# Mutating a nanobody against a Micrococcales acyl carrier protein

Target, an acyl carrier protein from Micrococcales: MDDGRLRETVLRVLGEVAPEVDVSDVDPGEDLREQFDLDSMDILNLAIGLFQATGVEIPEKDYRQIVTVDGCVDYLARTAGSS

Starting nanobody (VHH): QVQLQESGGGLVQAGGSLRLSCAAAGRISLIYRMGWFRQAPGKEREFVGTMIWSSGRTYYADSVKGRFIISRDNAKNTVYLQMNSLKPEDTAVYYCAAFVVNLALPTSNWYWGQGTQVTVSS

The target site has an acidic region formed by E20, D37, D39 and D42, a nonpolar stretch from V17 to P19, and a helical surface carrying N45, I48, F51 and Q52. The nanobody meets the acidic region with CDR1 and CDR2, covers P19 with its framework residues F37 and F47, and lays CDR3 along the helical surface.

Residues are numbered sequentially along each chain, not by an antibody scheme. None of these nanobodies has been made or assayed; all structures and outcomes are predictions.

## Step 1: F99H

F99H, in CDR3, ranks worse than the starting design. The phenylalanine rests against target V17 and N45, whereas histidine keeps only V17. Binder S108 also shifts its hydrogen bond from target Q52 to N45 and picks up I48. A polar ring is probably a poorer partner for the valine, and F99 stays.

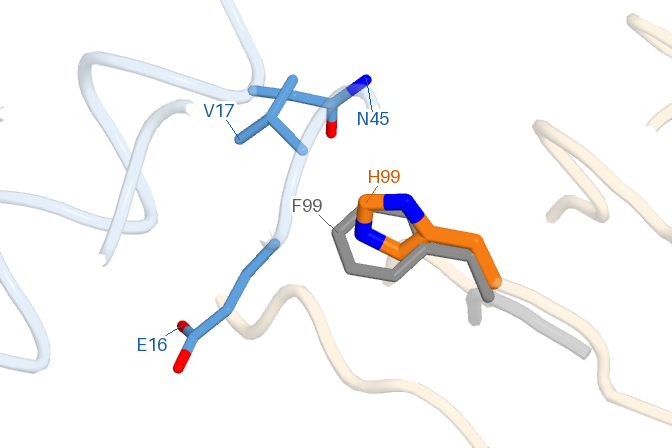
F99H beside target E16, V17 and N45, with the old side chain in gray, the new one in orange and target residues in blue. Here and below, any dashes link polar atoms that lie close in one sampled model; some don't hold up in repeat predictions, and the text doesn't count them.

## Step 2: N109F

With N109F in CDR3, predicted binding is essentially unchanged. Both side chains only graze target Q52, so the added ring finds little to cover. Neighbouring binder S108 loses a hydrogen bond to Q52 at no evident net cost. The mutation is not kept.

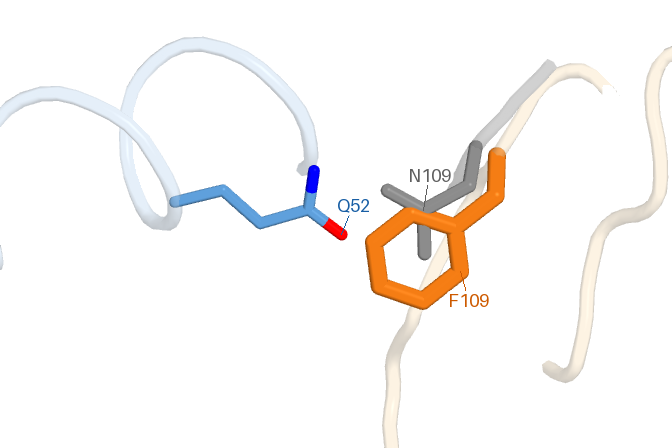
N109F next to target Q52.

## Step 3: I52K

The CDR2 mutation I52K is expected to enhance affinity. Isoleucine has no lasting contact with the target, but lysine reaches D39 and D42 and forms salt bridges with them. Hydrogen bonds also appear from binder R33 to the target V17 backbone and from binder Y59 to target D37. A long, positive side chain seems well matched to these clustered carboxylates, and this becomes the best design so far.

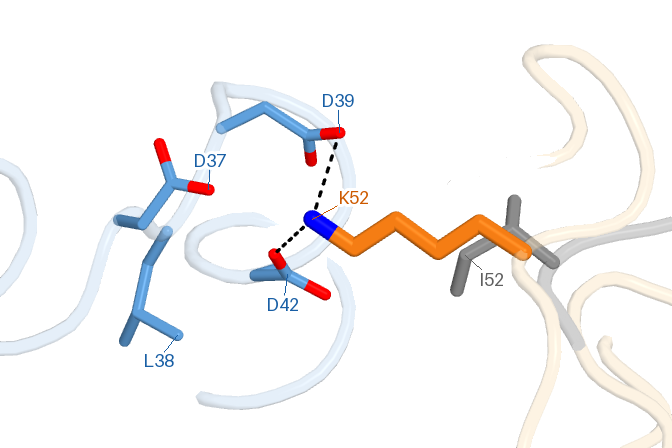
I52K with target D37, L38, D39 and D42.

## Step 4: R33H+F99S

Combining R33H in CDR1 with F99S in CDR3 ranks far worse. The nanobody can no longer be placed reliably, so only the old contacts offer clues. Binder R33 bridges target E20 and D42, touches A18 and bonds to the V17 backbone, while binder F99 covers V17 and N45. A shorter, mostly neutral histidine and a small serine are unlikely to do those jobs, though their effects cannot be separated. Both are dropped.

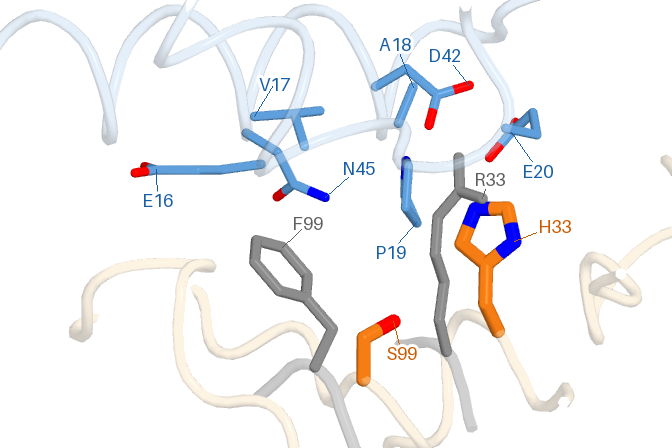
R33H+F99S among target residues including V17, A18, E20, D42 and N45.

## Step 5: Y32A

Y32A, in CDR1, comes out ahead in the prediction. The tyrosine hydrogen-bonds to target D39 and D42 and lies against M41 and D42, while alanine merely brushes N45. The contacts do not explain the gain. One possibility is that the ring crowds the aspartates that binder K52 also uses. Y32A is carried forward with I52K.

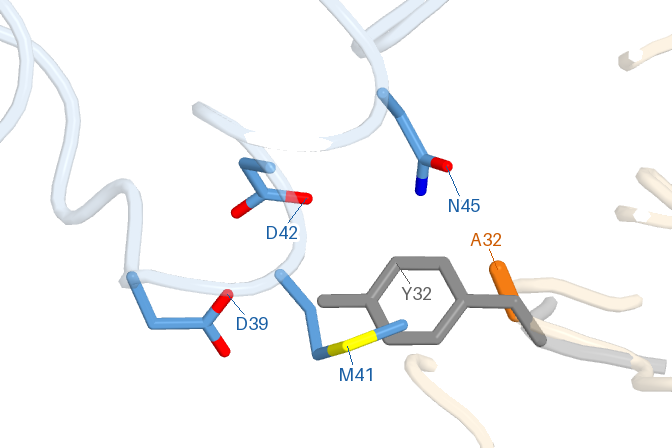
Y32A near target D39, M41, D42 and N45.

## Step 6: Y59R

Predicted binding is greatly reduced by Y59R in CDR2. The tyrosine lies against target E20 and hydrogen-bonds to D37; with arginine, no dependable arrangement of the complex emerges. Acidic neighbours are evidently not enough to make a positive charge welcome, and the ring's shape and hydroxyl may matter more here. Y59 is retained.

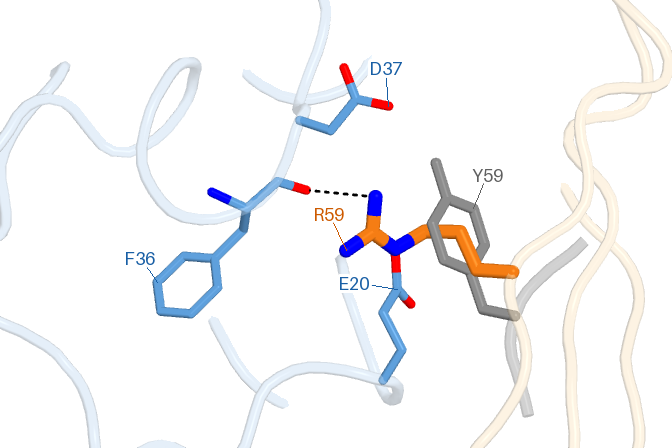
Y59R with target E20, F36 and D37.

## Step 7: K52Y+T107E

K52Y in CDR2 together with T107E in CDR3 falls far behind in the prediction, and neither is kept. The variant's placement is too uncertain to read new contacts. Tyrosine cannot reproduce the lysine's salt bridges to target D39 and D42, and its hydrogen bond to the D37 backbone may go too. Binder T107 only skims target I48 and Q52, but glutamate adds negative charge against an acidic protein. Either mutation could contribute.

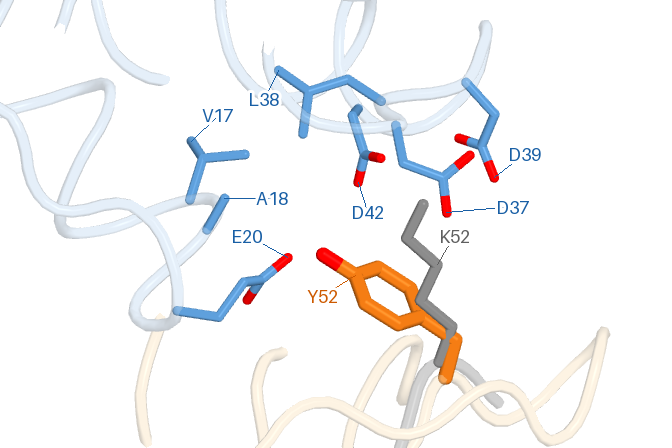
K52Y laid onto the earlier design's pose, with target residues including E20, D37, D39 and D42.

## Step 8: T107S+S108V

The CDR3 pair T107S+S108V ranks better. Binder position 107 remains at the fringe of target I48 and Q52. At 108, valine gives up the serine's side-chain hydrogen bond to Q52, keeps the backbone one, and settles against target N45 and I48. That packing is a plausible source of the gain, although this step alone cannot assign it. Both mutations join the best design so far.

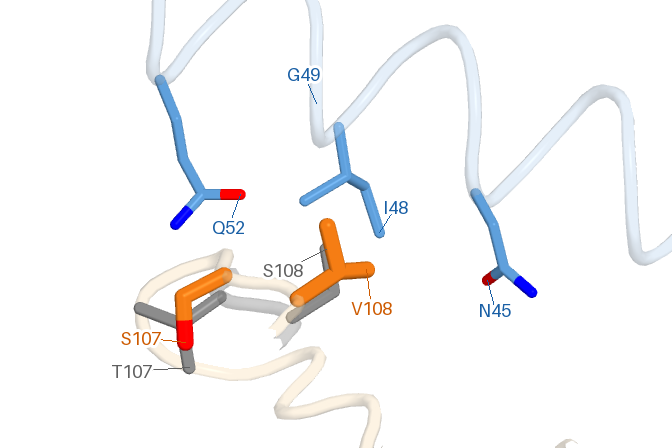
T107S+S108V alongside target N45, I48, G49 and Q52.

## Step 9: R57S

R57S, in CDR2, leaves predicted binding about where it was. The arginine's salt bridge to target D37 disappears, and serine makes no persistent contact in its place. The bridge appears dispensable, perhaps because binder K52 and Y59 also engage D37. With nothing gained, R57 stays.

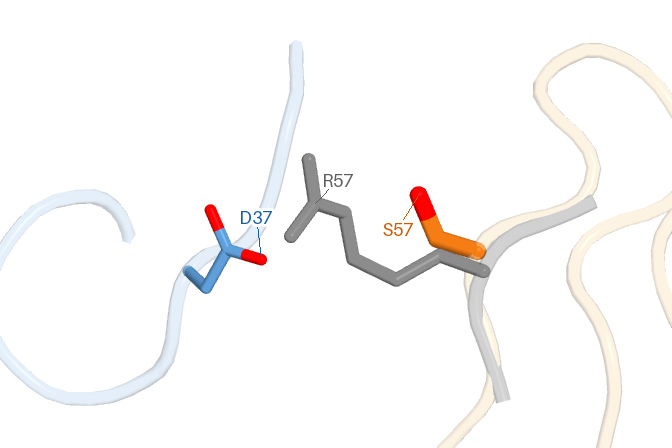
R57S opposite target D37.

## Step 10: K52N+W110K

K52N in CDR2 plus W110K in CDR3 is expected to reduce affinity sharply. Asparagine offers a hydrogen bond to target D39 in place of the salt bridges to D39 and D42. The tryptophan covers target P19 and bonds to the E16 backbone, whereas lysine hardly reaches E16.

The surroundings rearrange too. Binder R33 moves from target V17 and A18 toward P19, binder T50 picks up P19 and E20, and binder Y59 loses its bond to D37. With both regions disturbed, neither mutation can be blamed alone, and both are discarded.

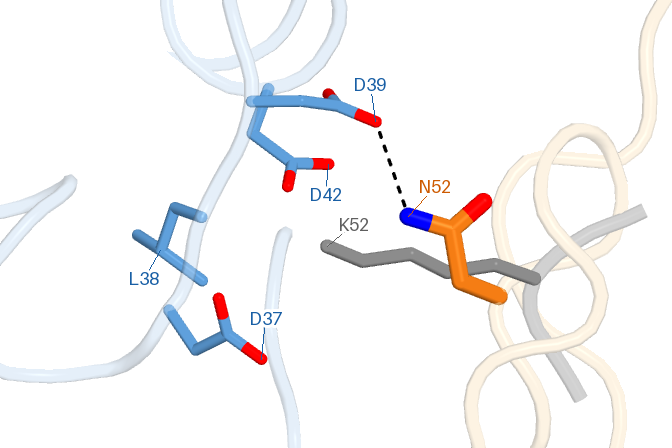
K52N with target D37, L38, D39 and D42.

## Step 11: R57I+F99L

R57I in CDR2 with F99L in CDR3 ranks about level with the best design so far and is not adopted. Isoleucine, like serine before it, gives up the bridge to target D37. Leucine holds target V17 and loses N45, just as histidine does in step 1. The differing outcomes suggest that nonpolar character against V17 matters more than reaching N45.

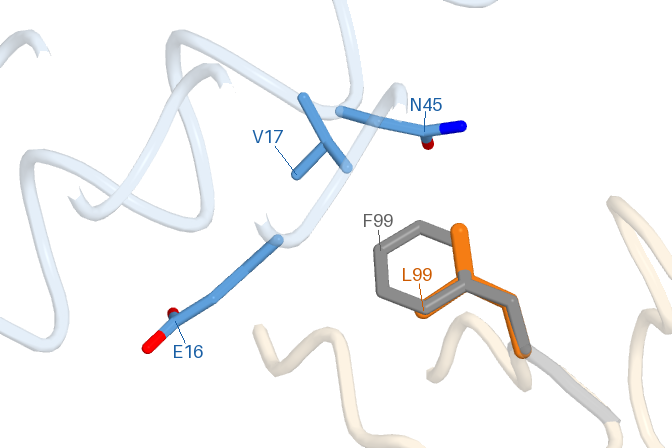
F99L beside target E16, V17 and N45.

## Step 12: A32H+P106V

A32H in CDR1 combined with P106V in CDR3 is expected to hurt. Histidine gains a hydrogen bond to target N45, and valine sits on target I48 and F51 as proline does. Elsewhere, binder L103 gains contact with target L44, while binder V108 loses N45. Histidine may compete for N45, or the loop may miss proline's rigidity; the contacts do not settle it. A32 and P106 remain.

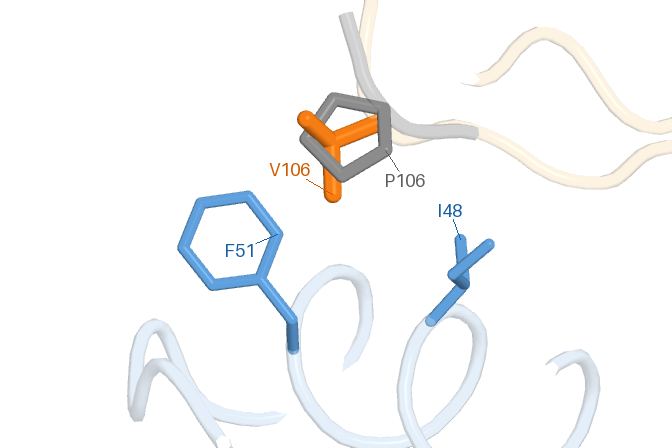
P106V with target I48 and F51.

## Step 13: K52E+F99Y

The design with K52E in CDR2 and F99Y in CDR3 ranks far worse and is set aside. Glutamate puts a negative charge beside target D39 and D42, and binder Y59 loses its hydrogen bond to D37. Tyrosine at 99 preserves the contacts with target V17 and N45 and adds E16. Repulsion is the likelier cause, consistent with the other steps that replace K52, but none of them changes that lysine alone.

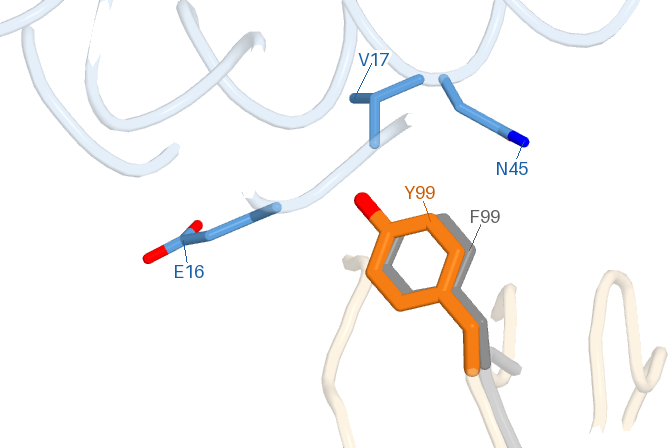
F99Y near target E16, V17 and N45.

## Step 14: V108I+W110Y

V108I+W110Y, both in CDR3, comes out behind in the prediction. Isoleucine keeps target I48 and the backbone bond to Q52 but trades N45 for G49. Tyrosine still bonds to the target E16 backbone, yet leans on E16 instead of P19, which binder R33 and T50 now touch. Even these conservative changes may spoil the fit, through either position. Neither is carried forward.

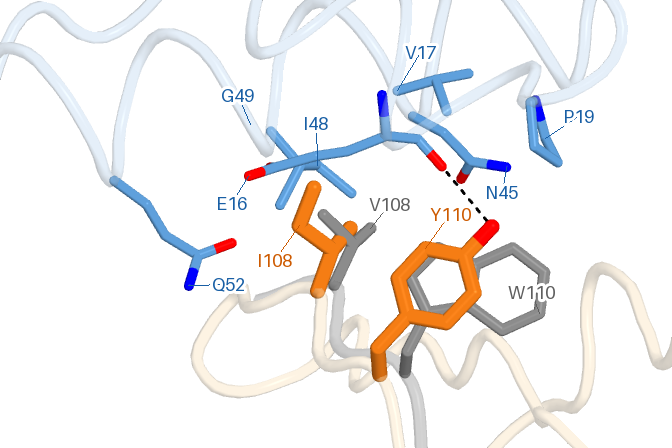
V108I+W110Y among target residues including E16, P19, N45, I48, G49 and Q52.

## Step 15: S107T

Predicted binding is effectively unchanged by S107T, which restores the original CDR3 residue. Threonine rests against target Q52, which serine only grazes. Since this reversal makes little difference, the gain in step 8 most likely belongs to S108V. The design keeps S107.

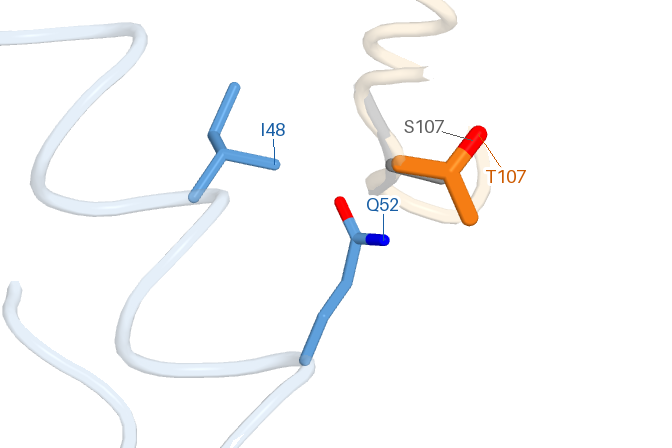
S107T next to target I48 and Q52.

## Step 16: S107M

S107M, at the same CDR3 position, is expected neither to help nor to hurt. Methionine makes fuller contact with target Q52 than serine does, but covering a polar side chain at the edge of the site probably earns little. S107 again stays.

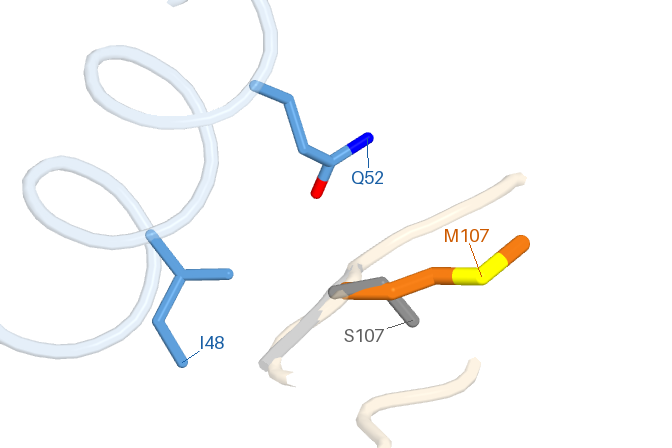
S107M with target I48 and Q52.

## The final design and what the target wants

The best design overall comes from step 8. It carries Y32A+I52K+T107S+S108V, ranks far better than the start, and has a confidently predicted interface.

Final sequence: QVQLQESGGGLVQAGGSLRLSCAAAGRISLIARMGWFRQAPGKEREFVGTMKWSSGRTYYADSVKGRFIISRDNAKNTVYLQMNSLKPEDTAVYYCAAFVVNLALPSVNWYWGQGTQVTVSS

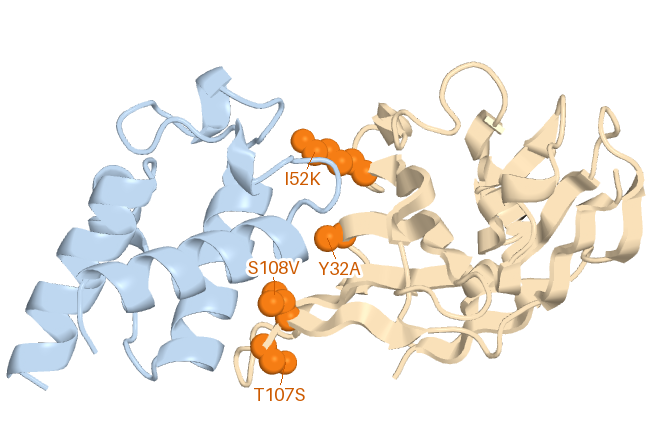
The whole final complex, with the target in pale blue, the binder in pale orange and side chains that differ from the start as orange spheres.

At the acidic region, the predictions favor long, positive side chains in particular places: binder K52 against target D39 and D42, and binder R33 against E20 and D42. Beside them, they prefer tyrosine at binder position 59 and a small residue at 32.

Elsewhere they favor nonpolar packing. Binder position 99 suits phenylalanine, and apparently leucine, against target V17, while 108 suits valine against N45 and I48. Binder P106 covers target I48 and F51, and binder W110, F37 and F47 surround target P19. The case for R33, P106 and W110 rests on paired mutations, and the framework phenylalanines are never varied.

Binder positions 57, 107 and 109 tolerate the substitutions tried without benefiting. The predictions argue against arginine at 59, histidine at 99, giving up the positive charge at 33 or 52, and replacing W110.